Side-chain substitutions in a minibinder for a Sphingopyxis SRPBCC family protein

Target sequence: MAPDHQAAEAGSTDVMDVQAEFSIEIDAPCSVVWEKVVNLADRPTLKSFSPLTGNWPSETASALVVMDKGTDMIRTETVVKMVPGERFLLKVEAPDSGILAWLDHRIRSSARGSELTMSVIVSVKAPDASIDREAYIAATIDALEQTLTGYRAKVAERI

Starting 85-residue binder: KRREILRFLESIYDSLSPEEREKFDKIIPPELLKKLKERVAKGDEEDERDRRFFRFLYRIIRALIDKLPPEKREEFKRELDELFQ

Predicted complex (target, then binder):
Amino acid sequence: MAPDHQAAEAGSTDVMDVQAEFSIEIDAPCSVVWEKVVNLADRPTLKSFSPLTGNWPSETASALVVMDKGTDMIRTETVVKMVPGERFLLKVEAPDSGILAWLDHRIRSSARGSELTMSVIVSVKAPDASIDREAYIAATIDALEQTLTGYRAKVAERI
Amino acid sequence: KRREILRFLESIYDSLSPEEREKFDKIIPPELLKKLKERVAKGDEEDERDRRFFRFLYRIIRALIDKLPPEKREEFKRELDELFQ
Repeated sequence: MAPDHQAAEAGSTDVMDVQAEFSIEIDAPCSVVWEKVVNLADRPTLKSFSPLTGNWPSETASALVVMDKGTDMIRTETVVKMVPGERFLLKVEAPDSGILAWLDHRIRSSARGSELTMSVIVSVKAPDASIDREAYIAATIDALEQTLTGYRAKVAERI
Repeated sequence: KRREILRFLESIYDSLSPEEREKFDKIIPPELLKKLKERVAKGDEEDERDRRFFRFLYRIIRALIDKLPPEKREEFKRELDELFQ
């Protein structure tokens, strides 16, 4: 008889991890794209924001953000890394949904102006059992594409 | 205890001038107040999601007190910390 070693795994929580990425071309210099990316007021699908600490977009700055997407998502965003004209990395916390995310923006020169890439790593604690991981990834990619398309439109309005 | 948090926010609001109240209203979004009221209506039953929400709320309220006139900050911070022990 095997000894009883079926004890529940200690410290294990039900967590779903997802990665997604999307890129677009924007017909504008990197500095122009950068100014839109770091300005909360220019964020596509934003409903409102309230600065909490620091001076956005400086590193460690934080804000309370409400996104206008489906149910109103309330989250905090904190600037983790900021390299002007190149990279903007945010830590995103949405407690009602059990979400912790790392939302990254990278900008590089391209033949037609700039390439803006958004990528996200999402951890969802205790996800609803009905959530399909592949559907979640697809929806995340769609949200990134919508946001990137919004930034391209905002840049075009400048002209 | 949840109702006490609502009363605390009301007491901050009542202590402010009309101009300060207008600024305070811009800082606390209606969506956050809605979620707090939903949790109060739910009662005192707590699960892990409720605990995460109230830790999140504490951080926000603490940061907002620092935006008040300096003479009002110390007492409100003490009251907040007593509330969230």

The target site runs from strand residues S50, L52, L64 and I74 to T76 to a short helix holding P95 and D96, with charged K47 and E93 alongside. The binder meets it with helices 2, 3 and 4 and a loop. Nothing here is measured: every structure and effect is a prediction.

Is the variant with K35->M and R52->W predicted to bind better than the starting design, worse, or equally?

Result: Better, and it becomes the current lead. In helix 3, methionine gives up lysine's salt bridge to target D96 but lies against I74 and P95. In helix 4, R52 hydrogen-bonded to the target's P95 backbone, whereas tryptophan rests on D96, S97 and G98. Extra nonpolar burial may explain the gain, though the substitutions cannot be credited separately.

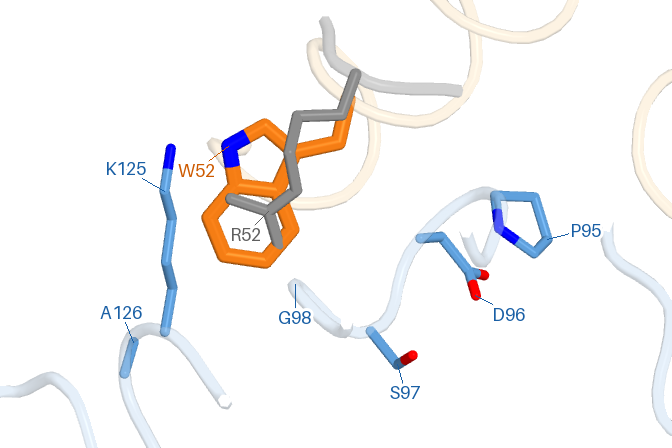
R52->W near target P95 to G98, with the old side chain gray, the new one orange and target residues blue. Dashes in these pictures mark polar contacts in a single prediction; only those that persist from model to model count as bonds in the text.

What is the expected binding consequence of E31->D with F53->R?

Result: Greatly reduced binding. The variant has no reliable modelled placement. E31 in helix 3 formed a salt bridge with target K47, which the shorter aspartate may struggle to reach. F53 in helix 4 bonded to target P95 through its backbone, so any harm from arginine would be indirect. Either could be responsible.

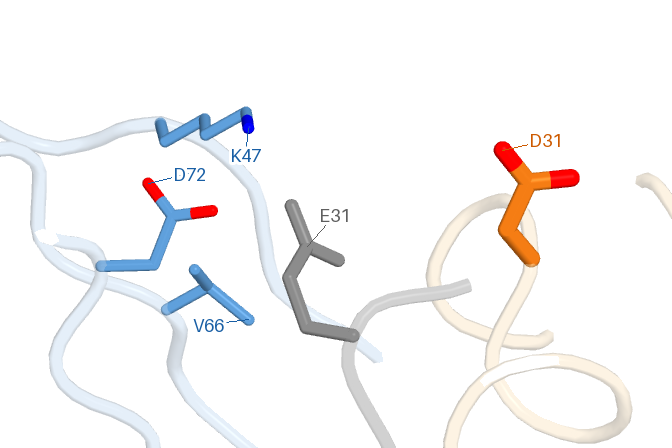
E31->D laid onto the earlier design's pose, near target K47, V66 and D72.

Is the predicted effect of L32->Q on affinity positive, negative or null?

Result: Strongly negative. L32 in helix 3 sits against target I74, and with glutamine no dependable complex emerges. A polar amide probably suits this greasy contact poorly, and may also unsettle the binder's fold.

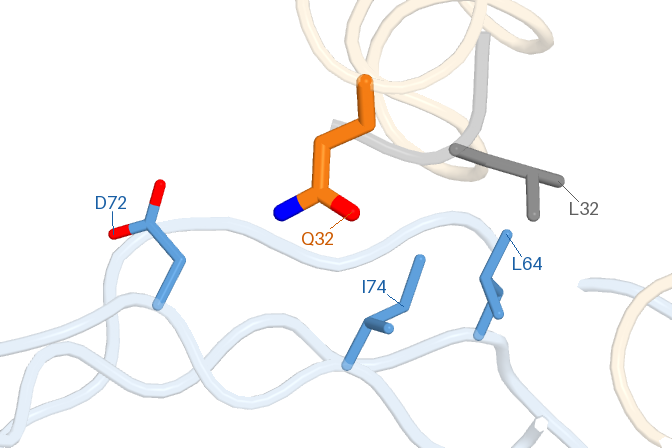
L32->Q laid onto the earlier design's pose, near target L64, D72 and I74.

How does L32->S with W52->L rate for predicted binding?

Result: Very harmful, most likely. Again the binder's position is uncertain. Serine is small and polar where leucine met target I74, and leucine offers less surface than the tryptophan covering target D96 to G98. Since a polar residue at 32 is damaging by itself, W52->L cannot be judged separately.

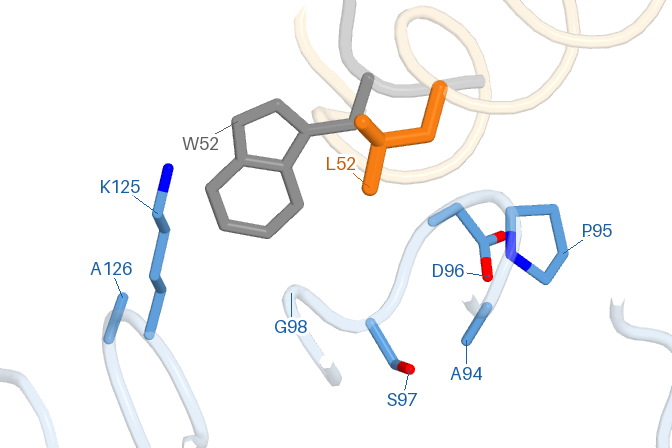
W52->L laid onto the earlier design's pose, near target A94 to G98.

Is F56->W with D66->Q modelled as better, worse or a tie?

Result: Better, and both substitutions in helix 4 join the current lead. Tryptophan keeps phenylalanine's contact with target R75, T76 and P95, loses L64 and A94, and adds a hydrogen bond to T76. Binder W52 now also hydrogen-bonds to target E93. Neither residue at 66 touches the target steadily, so the indole is the likelier cause, although it is not tested alone.

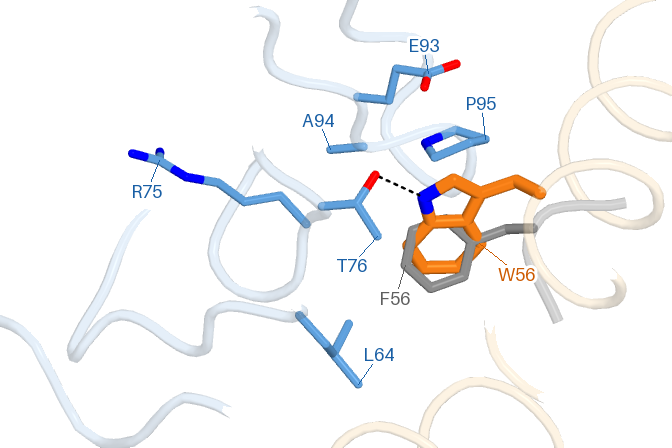
F56->W near target L64, R75, T76 and P95.

What do W52->R and W56->F together do to predicted binding?

Result: They reduce it sharply. W52 lay against target E93, P95 and G98 to L100, with a hydrogen bond to E93. Arginine bonds to the P95 and D96 backbone but, of that patch, covers only P95 and G98. Phenylalanine at 56 touches more target residues yet cannot hydrogen-bond to T76. The indoles' combination of broad surface and a donor NH seems valuable.

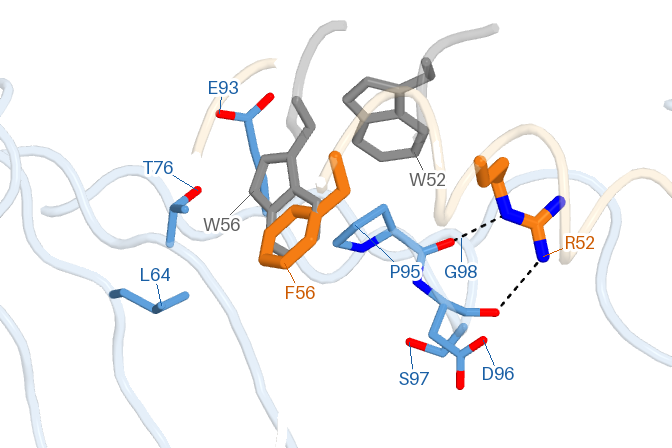
W56->F and W52->R near target T76, E93 and P95 to G98.

Is the computed affinity effect of W52->R with binder L64->I positive, negative or null?

Result: About null, so the current lead stays. Arginine trades tryptophan's broad contact for a bond to the target's P95 backbone, and approaches the like charge of K125. Isoleucine in helix 4 only grazes target L52, where leucine sat firmly. Binder K26, W56 and K67 gain contacts that might compensate, but the tie is not clearly explained.

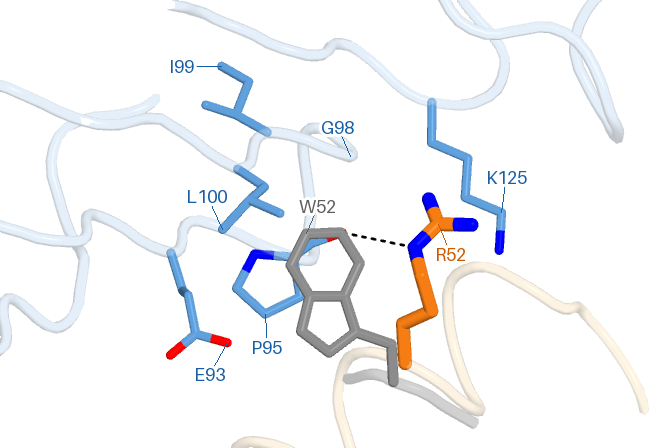
W52->R near target E93, P95, G98 to L100 and K125.

How should M35->F with R49->Q be rated for expected binding?

Result: Harmful, most likely. Phenylalanine meets the same target residues as methionine, I74 and D96. R49 in helix 4 bonded to the target's D96 backbone and lay along S97 and G98, while the shorter glutamine merely brushes the area. Binder E31 also loses its salt bridge to target K47. The lost polar anchors may matter, though either substitution could contribute.

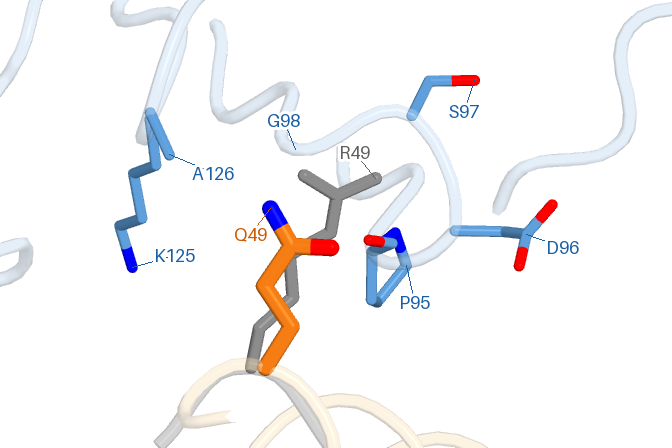
R49->Q near target P95 to G98, K125 and A126.

Better, worse or a tie: what is predicted for M35->W with K67->E?

Result: Much worse. Tryptophan retains contact with target I74 and D96 and adds a hydrogen bond to D96. K67 in helix 4 donated a hydrogen bond to the target's P51 backbone, which glutamate cannot do, and it loses steady contact. That charge reversal or excess bulk at 35 could account for the drop.

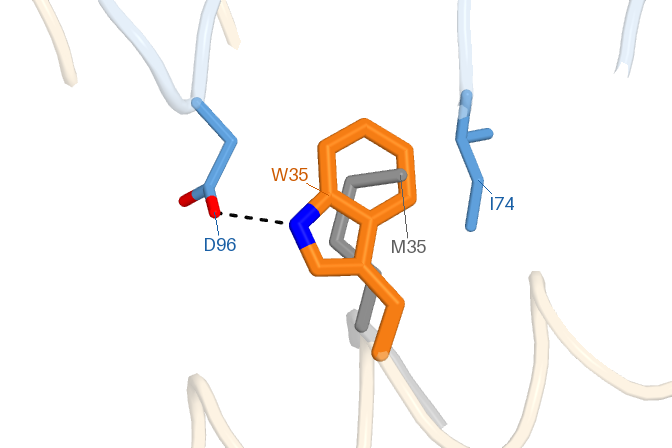
M35->W near target I74 and D96.

What is the modelled binding consequence of K23->L?

Result: Enhanced binding, and the substitution enters the current lead. Neither side chain at this helix 2 position has lasting contact with the target. Elsewhere, binder K26 replaces I27 as backbone partner of target S50, binder I27 and K67 settle against L52, and contacts with V66 fade. Leucine may stabilise or reseat the helix, but no direct contact explains the gain.

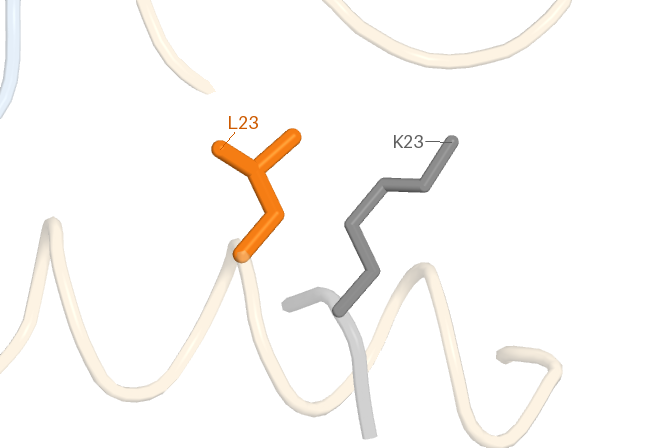
K23->L with the old binder laid onto the new pose and no target residue close enough to draw.

Is P29->I expected to have a positive, negative or null effect on affinity?

Result: Strongly negative. The loop proline rested on target L64, while isoleucine makes no steady contact. Binder I28 moves onto target S50 and L64, and the K26 bond to S50 and the I27 contact with L52 disappear. Proline's rigid ring probably holds the loop in register.

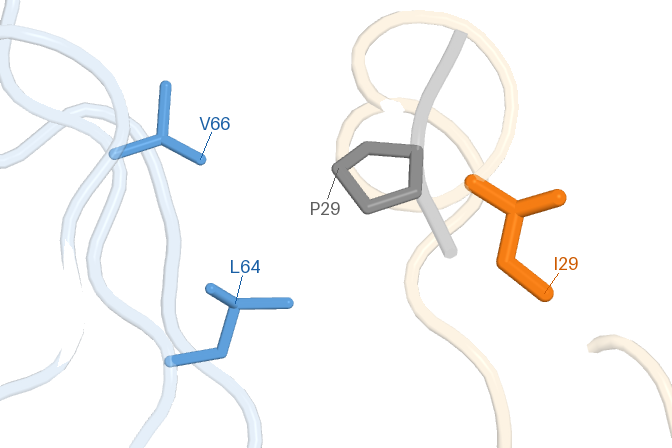
P29->I near target L64 and V66.

How does E48->R rate as a modification to predicted binding?

Result: Neutral, most likely, and it is not kept. Glutamate in helix 4 only skims target K125, and arginine instead forms a salt bridge with D14. An ion pair at the rim may gain little over interacting with water.

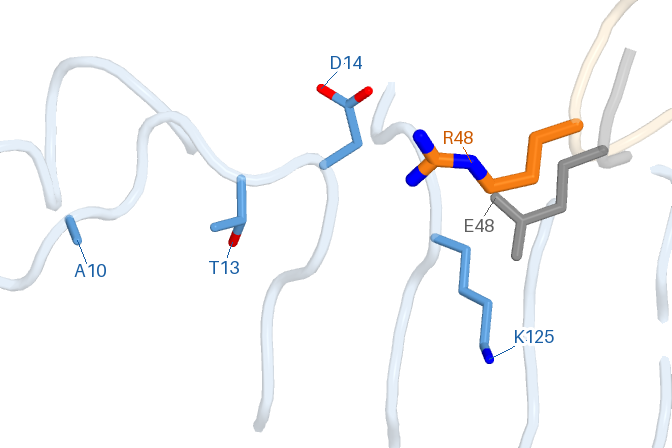
E48->R near target A10, T13, D14 and K125.

Is R59->E computed to be better, worse or a tie?

Result: Roughly a tie, leaving the current lead in place. This helix 4 substitution removes a salt bridge to target E93, and glutamate finds no regular partner. Binder K67 also loses its bond to target P51. Neither interaction appears essential.

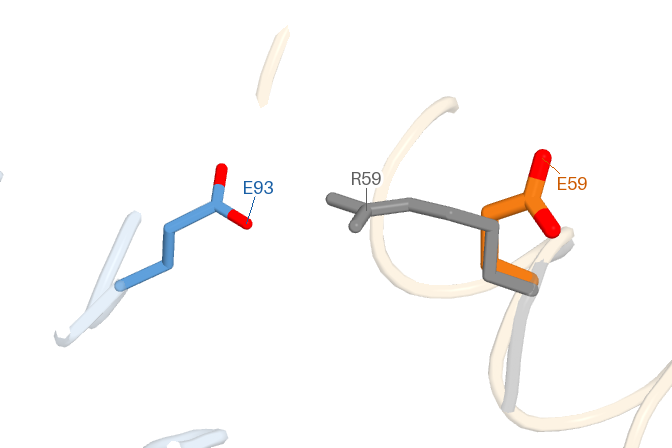
R59->E near target E93.

What is the predicted binding consequence of W52->R alone?

Result: Greatly reduced binding. Arginine touches only target K125, abandoning the hydrogen bond to E93 and the surface from P95 to L100. Binder R49 and K67 also lose bonds to the target backbone. This isolates the value of W52 in the current lead. The earlier tie, with binder L64->I and without K23->L, suggests that arginine's cost depends on the surrounding sequence.

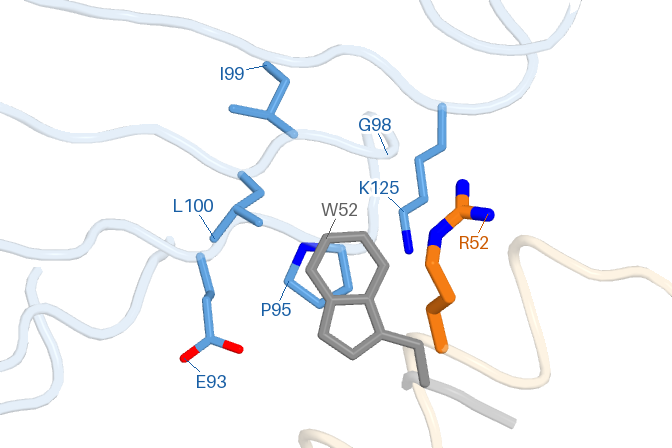
W52->R near target E93, P95, G98 to L100 and K125.

Is the modelled affinity effect of I27->R with E48->L positive, negative or null?

Result: Negative. I27 in helix 2 lay against target L52, whereas arginine offers only a backbone hydrogen bond to S50. Leucine at 48 makes fuller contact with target K125, but binder R49 loses its bond there. Giving up the nonpolar contact at 27 is a plausible, unisolated cause.

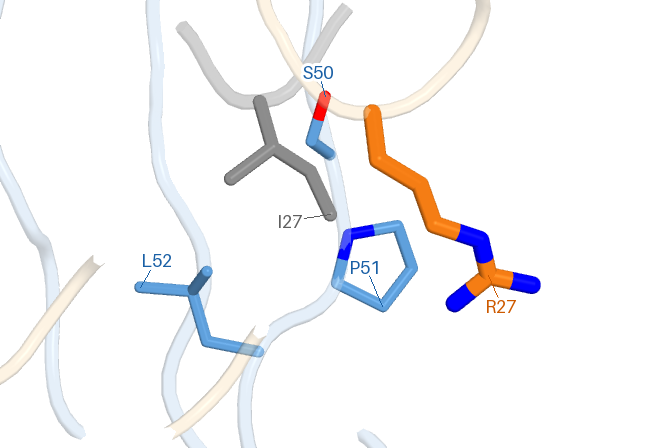
I27->R near target S50, P51 and L52.

How does M35->L with A63->F rate for computed binding?

Result: Harmful, most likely. Leucine keeps methionine's contacts with target I74 and D96. In helix 4, phenylalanine extends alanine's contact from target L52 to T53, while binder I27 leaves L52, I60 leaves T76 and K67 releases P51. The ring may crowd its neighbours, although leucine's branching could also matter.

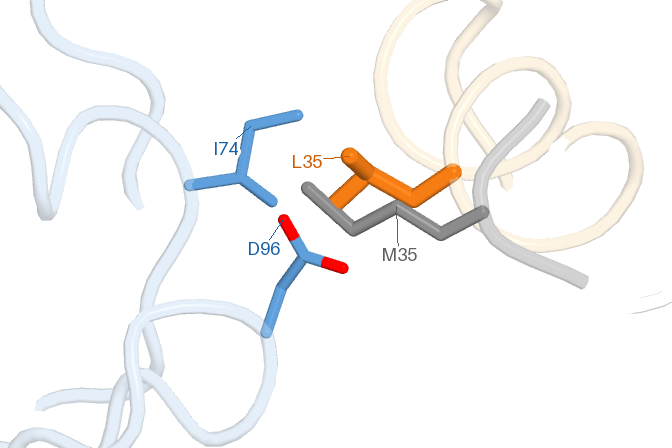
M35->L near target I74 and D96.

Is I27->A with F53->R predicted to be better, worse or a tie?

Result: Worse. Alanine loses isoleucine's contact with target L52, bonding to S50 through its backbone instead. Arginine forms a salt bridge with target D96, which phenylalanine scarcely reached, yet the variant still falls behind. Both replacements of I27 uncover L52, which may be costly, but F53->R also appears in another weakened variant, so the blame remains uncertain.

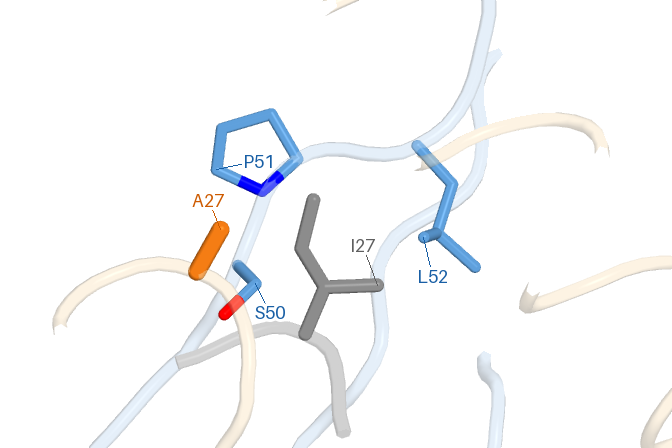
I27->A near target S50, P51 and L52.

The best design overall carries K23->L, K35->M, R52->W, F56->W and D66->Q. It is predicted to bind far better than the starting design, with a confidently modelled interface.

Final sequence: KRREILRFLESIYDSLSPEERELFDKIIPPELLKMLKERVAKGDEEDERDRWFFRWLYRIIRALIQKLPPEKREEFKRELDELFQ

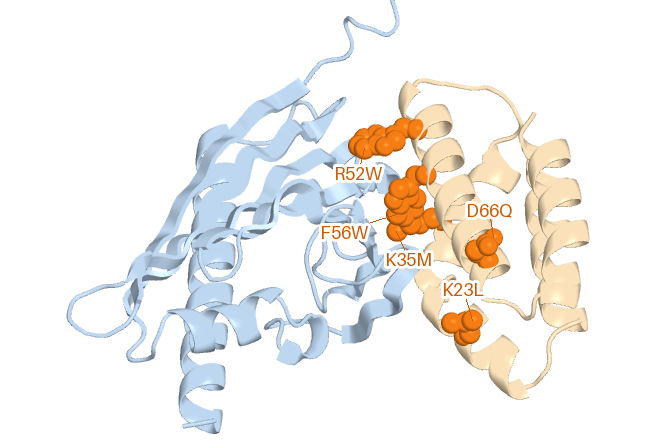
The final complex, target pale blue and binder pale orange, with side chains that differ from the start as orange spheres.

Against this target, the predictions favor tryptophans at binder positions 52 and 56, which flank target P95 and hydrogen-bond to E93 and T76. They also favor nonpolar partners for the strands: L32 and M35 on target I74, P29 on L64, I60 on T76, and I27 and a small A63 on L52. Leucine at 23 helps without steady contact. Around this core, the favored design keeps E31 paired with target K47, R39 with D96, and long hydrogen-bond donors at 49 and 67 reaching the target backbone.

The clearest things to avoid, as modelled, are a polar residue at 32, loss of proline at 29 and arginine at 52. Aromatic rings at 35 or 63, replacements for I27, shorter side chains at 31 or 49, and glutamate at 67 are suspect, but only on the evidence of paired substitutions. Adding a salt bridge at 48 or removing one at 59 makes little predicted difference.